# A nanobody at a leucine-rich site on the Dam-replacing domain protein

The target is the bacterial Dam-replacing domain protein, possibly one domain of it, and the binder is a nanobody. The site poses a mixed chemical problem. Leucines and a methionine offer a greasy surface, which rewards well-fitted nonpolar side chains, but glutamines line the same helix and expect polar partners. Nearby loops add exposed backbone, whose hydrogen-bonding groups are costly to bury unpaired. A binder must cover the grease without neglecting the rest.

Everything below, structures and outcomes alike, comes from a structure prediction model; no binding was ever measured.

Target sequence: MEVEKRGWTLDVLQVVQSLGKMEFTLADVYAHAGSLAKLHPHNRHVRDKIRQQLQVLRDMGLLEFLGGGSYRLP

Starting nanobody: QVQLVESGGGLVQAGDSLRLSCAASGRTFGIYDVGWFRQAPGKERERVASIEVIGGSTDYADSVKGRFTISRDNAKRTLYLQMNTLKPEDTAVYYCAAKWLSGRTYWGQGTQVTVSS

In silico complex, binder last:
């Protein structure tokens, strides 16, 4: 896994942890897009990257997609 | 504000096995780095075993490799430590821990394991 890819995945996971919710929405994560953009100044498509990383987390078994921009922790 | 409660400790003979459990109230273990630590009287707390959140890699202290196994059951919100071939040197208070990526660590209150020769 490339170092930058691990950094993005961990940063999005940290946001998910910070929400303190068993279920959350894409909008909940987008509220942190500014903070994520500061951590990754070379990425011009932060919201697309957030969605990408939520899929990575799902594929790792760290969250479930409920559909319609809703997510649940396992 | 996760509460972690260990159980399964006790007094056993050298060579015996014990299984420690750590229950997490209200939250899953699945999104945190988790581990077991121990502290013997007069010594610093040391890591015994851990599971990384990303990749699920396990790691063990050299002194317990091959004898101890860490595992978790996310459905039961429980972390386990299977301790086989116990030695008097394993005598300690055992703590479970969960670490947020922000750096905050939550500790259980500990369970005593005493291994007599």
């Amino acid at each position: 896994m490339e170092v930058e890819k691990r950094g993005w995945t961990l940063d999005v996971l940290q946001v998910v942890q910070s929400l303190g919710k068993m279920e959350f929405t894409l909008a909940d994560v987008y509220a942190h897009a500014g903070s994520l953009a500061k951590l990754h100044p070379h990425n011009r498509h932060v919201r697309d990257k957030i969605r990408q990383q939520l899929q990575v987390l799902r594929d790792m078994g760290l969250l479930e997609f409920l559909g319609g921009g809703s997510y649940r922790l396992p | 504000q996760v509460q972690l409660v260990e159980s399964g400790g006790g007094l056993v003979q050298a060579g015996d096995s014990l299984r420690l459990s750590c229950a997490a109230s209200g939250r899953t273990f699945g999104i945190y780095d988790v581990g077991w630590f121990r502290q013997a009287p007069g010594k610093e707390r040391e890591r015994v075993a851990s599971i990384e959140v990303i990749g699920g890699s396990t790691d063990y202290a050299d002194s317990v490799k091959g004898r101890f196994t860490i595992s978790r059951d996310n459905a039961k919100r429980t972390l386990y430590l299977q301790m086989n071939t116990l030695k008097p040197e394993d005598t300690a208070v055992y703590y479970c821990a969960a670490k947020w990526l922000s750096g905050r660590t939550y500790w259980g209150q500990g369970t005593q394991v005493t291994v007599s020769s």

Residues are numbered sequentially along each chain as shown, not by an antibody scheme. In the starting design, binder CDR1 places Ile31 against target Leu13, Gln17, Leu62 and Leu73, and Ile31's backbone hydrogen-bonds to Gln17. Its neighbors Arg27, Thr28 and Tyr32 meet target Gly20, Leu73 and Gln17 in turn. From CDR2, Val53 covers target Leu13 and Leu62, while Ile54 covers Leu10 and Met60. CDR3 contributes Leu101, which sits among Leu10, Leu13, Gln14 and Gln17 and makes a second backbone hydrogen bond to Gln17. This design is the first reference; each design below is one substitution away from the reference of the moment.

## 1. Gly26 to Val

This CDR1 substitution is predicted to destabilize the complex strongly, and the reference stays. Gly26 only grazes target Met22. With Val26 the model finds no placement it trusts, so there are no new contacts to read. A likely reason is that the position has little room for a side chain.

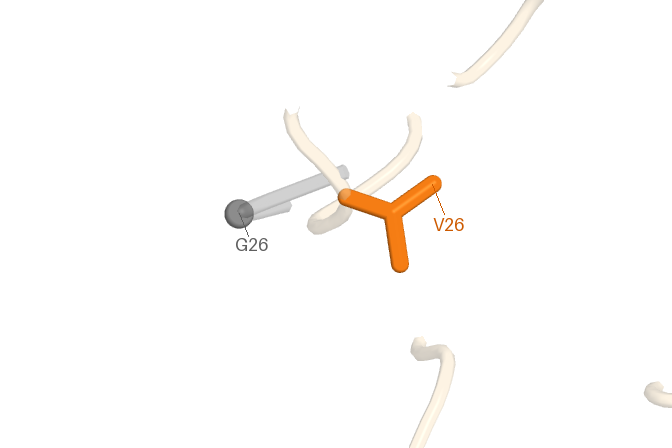
Close-up of Gly26 to Val, laid onto the earlier design's pose, with the old side chain gray and the new one orange; no target residue (blue) is close enough to be drawn. Here and below, any dashes link polar atoms that lie close in one sampled model; a bond that most other predictions lack is treated as absent in the text.

## 2. Trp100 to Phe

In CDR3, this substitution is strongly disfavored by the calculation; the reference is unchanged. Trp100 makes only a slight contact with target Gln17, and the pose with Phe100 is too uncertain to interpret. One aromatic ring system replaces another, and so slight a contact does not explain so large an effect.

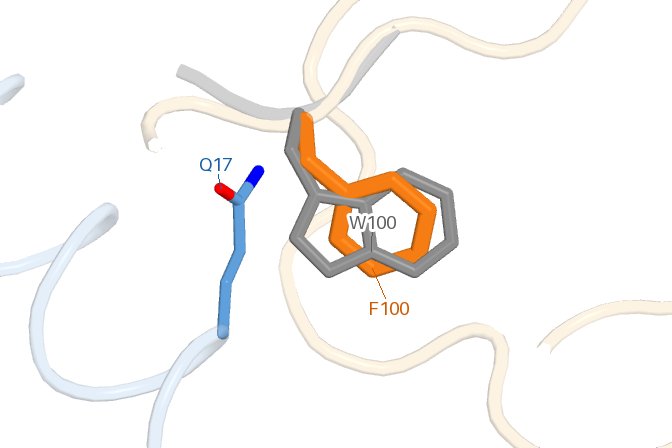
Close-up of Trp100 to Phe, laid onto the earlier design's pose, with target Gln17.

## 3. Ile54 to Trp

The calculation disfavors this CDR2 substitution, plainly though not drastically, and the reference is kept. Ile54 nestles against target Leu10 and Met60. Trp54 is also largely nonpolar, but its placement cannot be relied on. Its much greater size may simply be too much for the space that Ile54 fills.

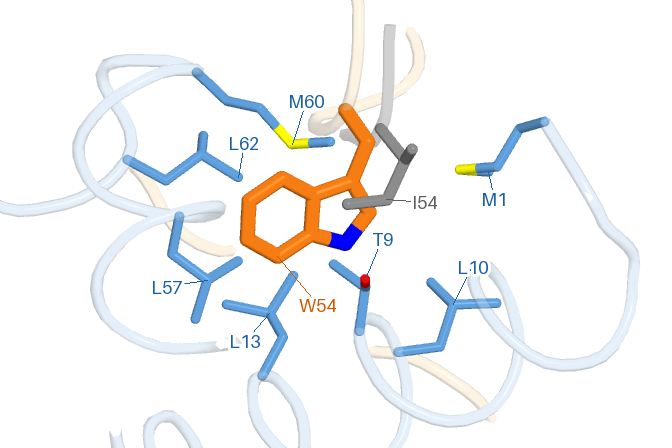
Close-up of Ile54 to Trp, laid onto the earlier design's pose, with target residues including Leu10, Leu13, Met60 and Leu62.

## 4. Tyr32 to Thr

For this CDR1 design the prediction is a strong destabilization, so the reference stands. Tyr32 lies against target Gln17. Thr32 keeps a hydroxyl but loses the aromatic ring, and the model no longer commits to a binding mode. The loss of that broad ring is the probable cause.

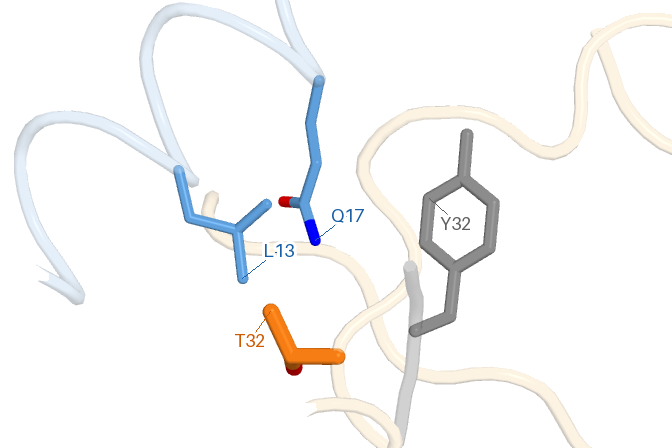
Close-up of Tyr32 to Thr, laid onto the earlier design's pose, with target Leu13 and Gln17.

## 5. Gly26 to Phe

This design returns to the CDR1 glycine near target Met22 and is predicted to destabilize the complex by a wide margin. The reference does not move. Phe26 could in principle offer Met22 a greasy partner, yet no dependable pose emerges. As with Val26, crowding by the added side chain is a reasonable suspicion.

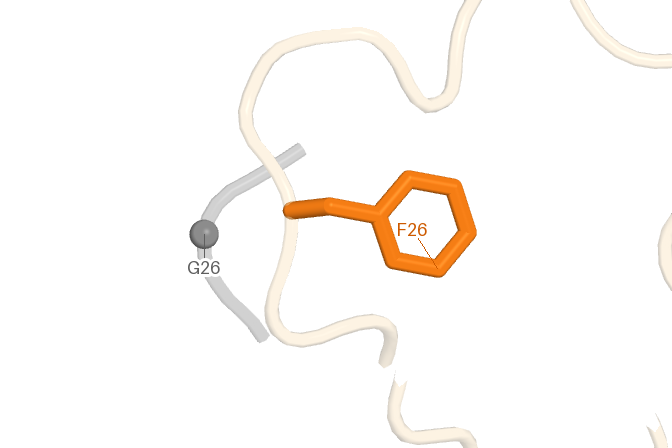
Close-up of Gly26 to Phe, laid onto the earlier design's pose; no target residue is close enough to be drawn.

## 6. Gly26 to Ala

The smallest possible side chain at this position is also disfavored by the calculation, by a plain margin rather than a large one, and the reference remains. Gly26 had little contact with target Met22 to lose, and the Ala26 pose is not reliable enough to show any gain. Even one methyl group seems unwelcome here, perhaps because glycine's small size or backbone freedom matters.

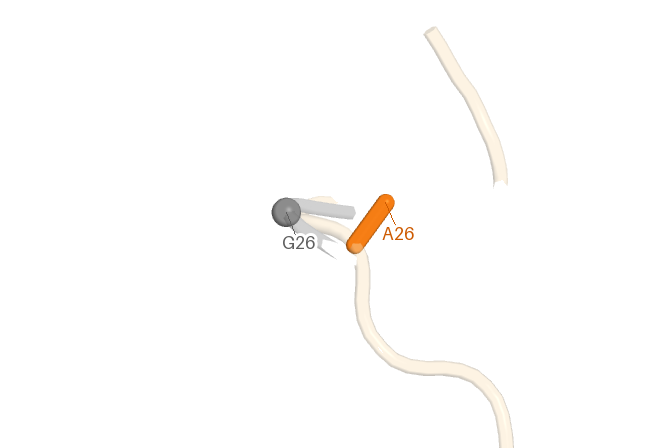
Close-up of Gly26 to Ala; no target residue is close enough to be drawn.

## 7. Leu101 to His

This CDR3 design is predicted to be far less stable, leaving the reference in place. Leu101 fills a space between target Leu10, Leu13, Gln14 and Gln17, and its backbone hydrogen-bonds to Gln17. With His101 the model loses confidence in the whole arrangement. A polar ring is probably a poor substitute for leucine beside two target leucines.

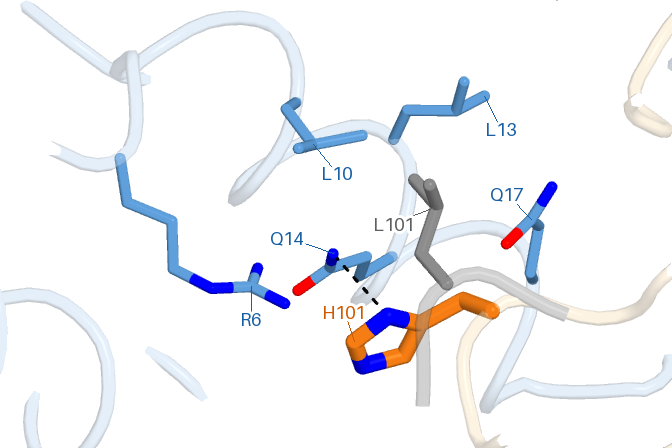
Close-up of Leu101 to His, with target Arg6, Leu10, Leu13, Gln14 and Gln17.

## 8. Thr28 to Gly

This CDR1 substitution is predicted to stabilize the complex strongly, and it becomes the new reference. Thr28 rested on target Leu73. Gly28 gives up that contact, but its backbone now hydrogen-bonds to the backbone of target Pro74. Next to it, binder Arg27 leaves Gly20, forms a salt bridge with target Glu64 and lies along target Arg72, tolerating a like charge there. Removing the side chain may let the loop come close enough for these polar contacts.

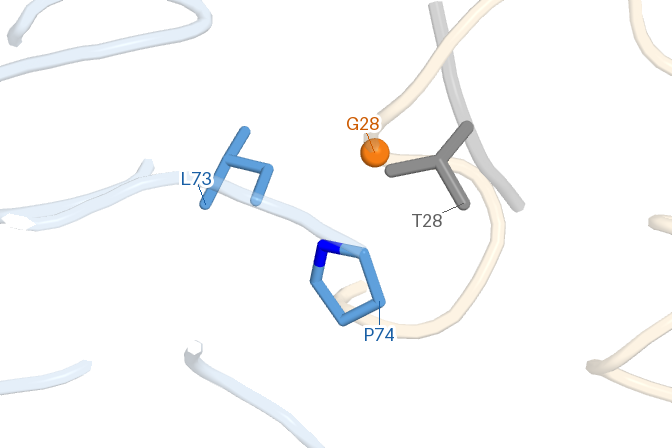
Close-up of Thr28 to Gly, with target Leu73 and Pro74.

## 9. Arg27 to Tyr

Made on the Gly28 reference, this design is strongly disfavored by the calculation and is not carried forward. Arg27 now pairs with target Glu64, hydrogen-bonds through its side chain to the backbone of Leu73, and covers Met22, Arg72, Leu73 and Pro74. Tyr27 turns instead to target Gly20, Lys21 and Met22, with a hydrogen bond to the backbone of Gly20. Gly28 also loses its bond to Pro74. The missing positive charge is the likeliest cause, since tyrosine cannot form the salt bridge.

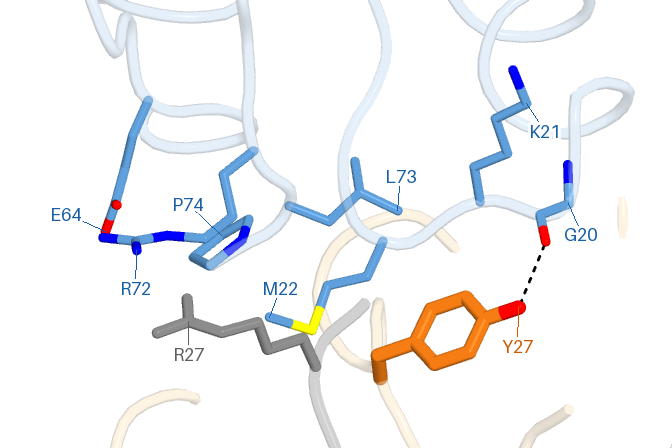
Close-up of Arg27 to Tyr, with target residues including Gly20, Lys21, Glu64, Arg72 and Leu73.

## 10. Ser102 to Tyr

In CDR3, this substitution is predicted to destabilize the complex strongly; the reference holds. Ser102 only brushes target Gln14, whereas Tyr102 lies firmly against it. On contacts alone that looks like a gain, so they do not explain the result. It is a reminder that one more contact need not mean a better predicted complex.

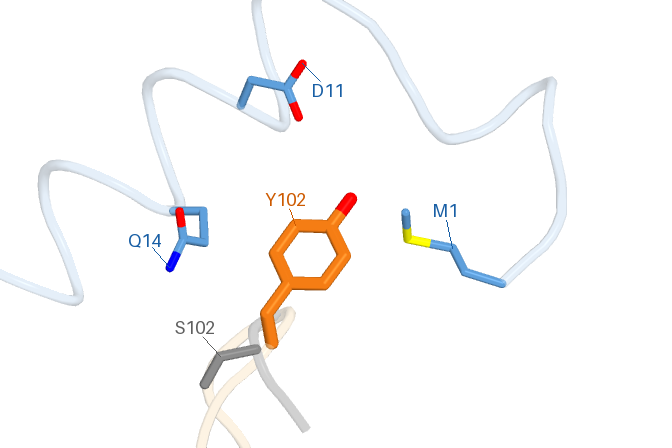
Close-up of Ser102 to Tyr, with target Met1, Asp11 and Gln14.

## 11. Arg27 to Leu

The calculation turns strongly against this CDR1 design, and the reference is retained. Leu27 finds nonpolar company in target Met22 and Leu73 and also touches Gly20. It gives up the salt bridge with Glu64 and the side-chain hydrogen bond to the backbone of Leu73, and Gly28 again loses its bond to Pro74. Grease apparently does not make up for the lost charge.

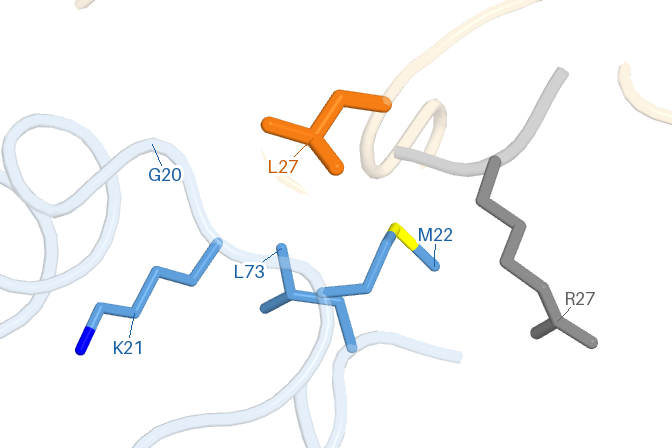
Close-up of Arg27 to Leu, the old binder laid onto the new pose, with target Gly20, Lys21, Met22 and Leu73.

## 12. Trp100 to Ala

This CDR3 design is favored by the calculation, by a plain margin, and it becomes the reference. Trp100 made only a slight contact with target Gln17, and Ala100 makes one just as slight. The contacts therefore do not account for the improvement. What they do show is that the large indole was contributing little to the interface directly.

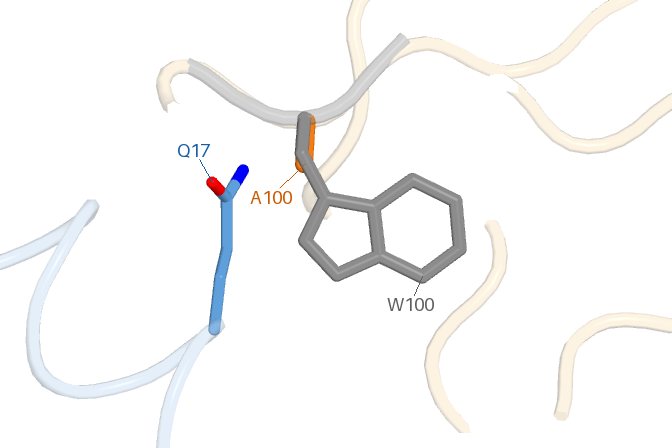
Close-up of Trp100 to Ala, with target Gln17.

## 13. Arg27 to Ser

On the reference that now carries Gly28 and Ala100, this substitution is predicted to be strongly destabilizing, and it is dropped. Ser27 is small and polar and reaches only target Gly20 and Lys21. The salt bridge with Glu64 disappears, as does Gly28's bond to Pro74, and binder Ile54 comes away from Leu10 and Met60. Ile31 does touch Leu13, a small return. A short, uncharged side chain probably cannot do arginine's work here.

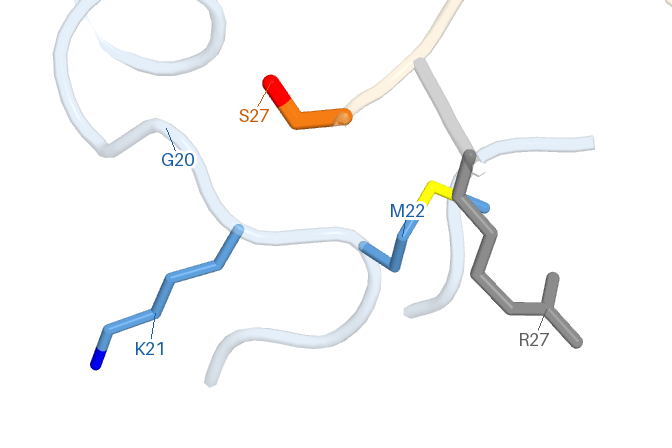
Close-up of Arg27 to Ser, the old binder laid onto the new pose, with target Gly20, Lys21 and Met22.

## 14. Tyr32 to Leu

This CDR1 substitution is strongly disfavored by the calculation, and the reference stays. Where Tyr32 lay squarely against target Gln17, Leu32 has only marginal contact with it. Leucine is nonpolar but has no ring, so the aromatic surface again appears to be what Gln17 is missing.

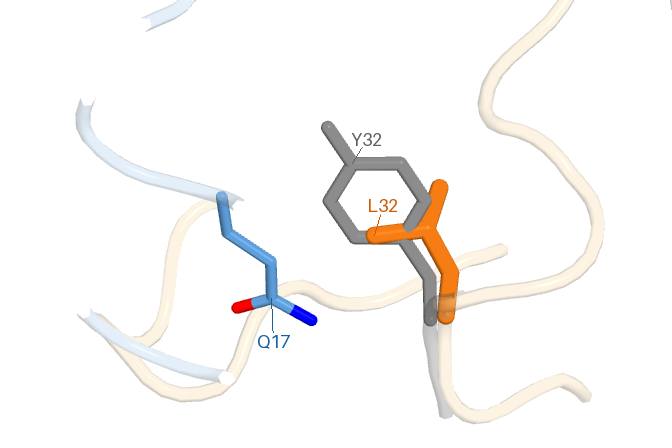
Close-up of Tyr32 to Leu, with target Gln17.

## 15. Ile31 to Leu

Though one of the mildest exchanges in chemical terms, this CDR1 design is predicted to be far less stable, and the reference is kept. Ile31 sits against target Gln17, Leu62 and Leu73, with a backbone hydrogen bond to Gln17. The pose with Leu31 is too doubtful to compare. Both side chains are nonpolar and equal in size, so the difference may lie in their branching.

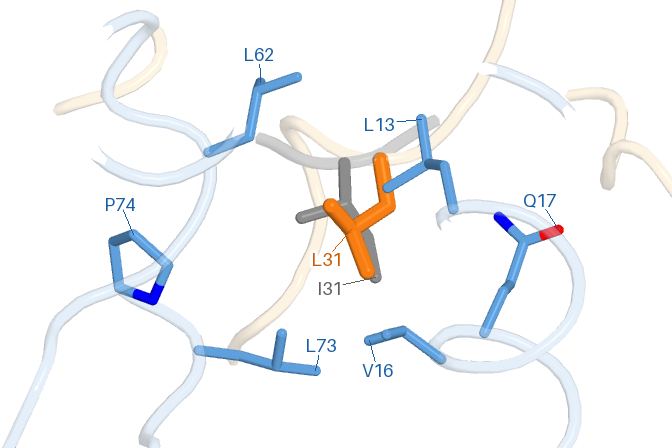
Close-up of Ile31 to Leu, with target residues including Leu13, Gln17, Leu62 and Leu73.

## 16. Tyr32 to Lys

Here too the prediction is a strong destabilization, and the reference does not change. Tyr32's contact with target Gln17 is replaced by a long, charged side chain for which the model offers no convincing position. Lysine has reach but no aromatic ring, which fits an inference that the ring matters.

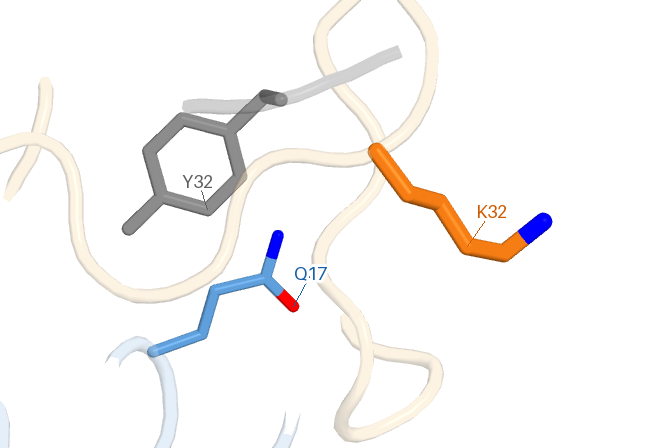
Close-up of Tyr32 to Lys, laid onto the earlier design's pose, with target Gln17.

## 17. Val53 to Trp

This CDR2 design is strongly disfavored by the calculation and is set aside. Trp53 keeps Val53's contacts with target Leu13 and Leu62 and adds Leu10. Elsewhere the interface pays: Arg27 loses its salt bridge with Glu64, and Ile31 loses both its backbone hydrogen bond to Gln17 and its contact with Leu62, though it gains Leu13. The bulk of tryptophan probably shifts the neighboring loop.

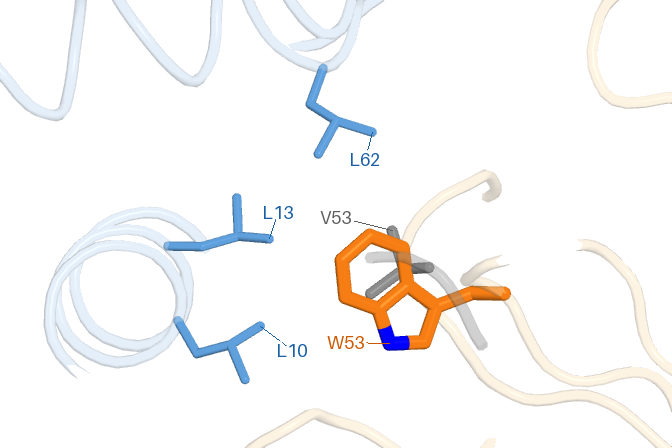
Close-up of Val53 to Trp, with target Leu10, Leu13 and Leu62.

## 18. Gly28 to Ser

Placing a small side chain back at this CDR1 position is predicted to destabilize the complex strongly, so Gly28 remains in the reference. Ser28 touches target Met22 and Leu73, and its side chain hydrogen-bonds to the backbone of Pro74, in place of Gly28's backbone bond. Arg27, however, loses Glu64 and Arg72. Even a small side chain seems to disturb the arrangement that glycine permits.

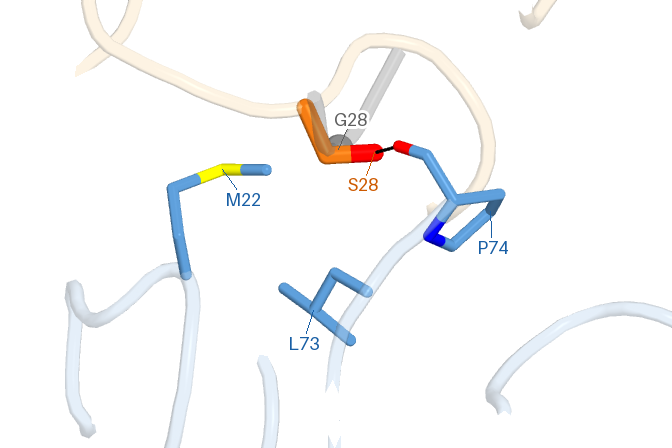
Close-up of Gly28 to Ser, with target Met22, Leu73 and Pro74.

## 19. Gly30 to Ala

This last CDR1 substitution is favored by the calculation, by a plain margin, and it joins the reference. Gly30 just touched target Leu62; Ala30 adds equally light contacts with Gly61 and Pro74. Ile31 also gains Leu13, but it did so in several disfavored designs, so that contact is weak evidence. A little extra nonpolar surface may help.

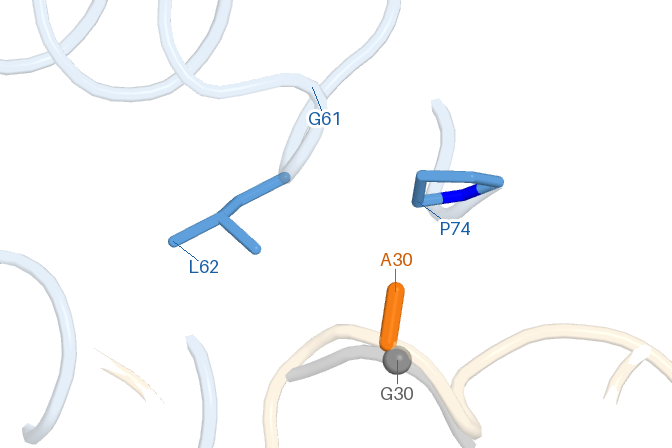
Close-up of Gly30 to Ala, with target Gly61, Leu62 and Pro74.

## The final reference

The best design overall carries Thr28 to Gly, Trp100 to Ala and Gly30 to Ala. It is predicted to form a far more stable complex than the starting nanobody, with a confidently modelled interface.

Final nanobody: QVQLVESGGGLVQAGDSLRLSCAASGRGFAIYDVGWFRQAPGKERERVASIEVIGGSTDYADSVKGRFTISRDNAKRTLYLQMNTLKPEDTAVYYCAAKALSGRTYWGQGTQVTVSS

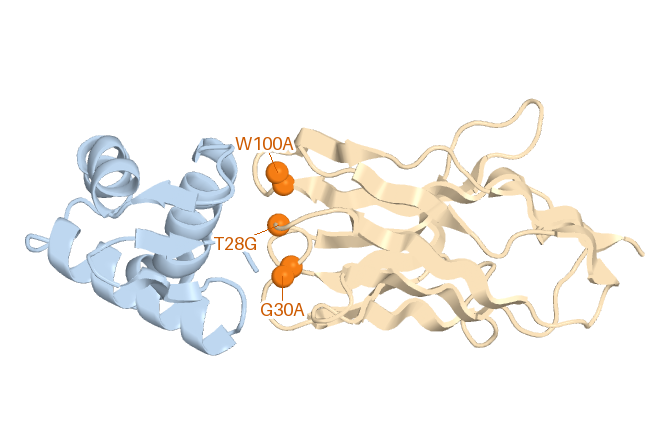
The whole final complex, target pale blue and binder pale orange, with the side chains that differ from the start as orange spheres.

## What this target wants from a binder

The predictions favor a nonpolar core with a charged, close-fitting edge. At the core, binder Ile31, Val53, Ile54 and Leu101 cover target Leu10, Leu13, Met60, Leu62 and Leu73. They favor compact aliphatic side chains here: tryptophan at 53 or 54, histidine at 101 and even leucine at 31 are all disfavored, though each rests on a single design.

At the edge, position 27 calls for arginine, which pairs with target Glu64; tyrosine, leucine and serine all lose that pairing and fare much worse. Position 28 favors glycine over both threonine and serine, apparently because its backbone can then meet Pro74. Position 32 favors tyrosine against Gln17, with threonine, leucine and lysine all disfavored.

Among the positions with little contact, Gly26 is best left without a side chain, while position 30 accepts alanine. Position 100 favors alanine over tryptophan, and tryptophan over phenylalanine, for reasons the contacts do not reveal. Above all, the predictions advise against adding bulk merely to gain a contact: Trp53 and Tyr102 both did so, and both are strongly disfavored.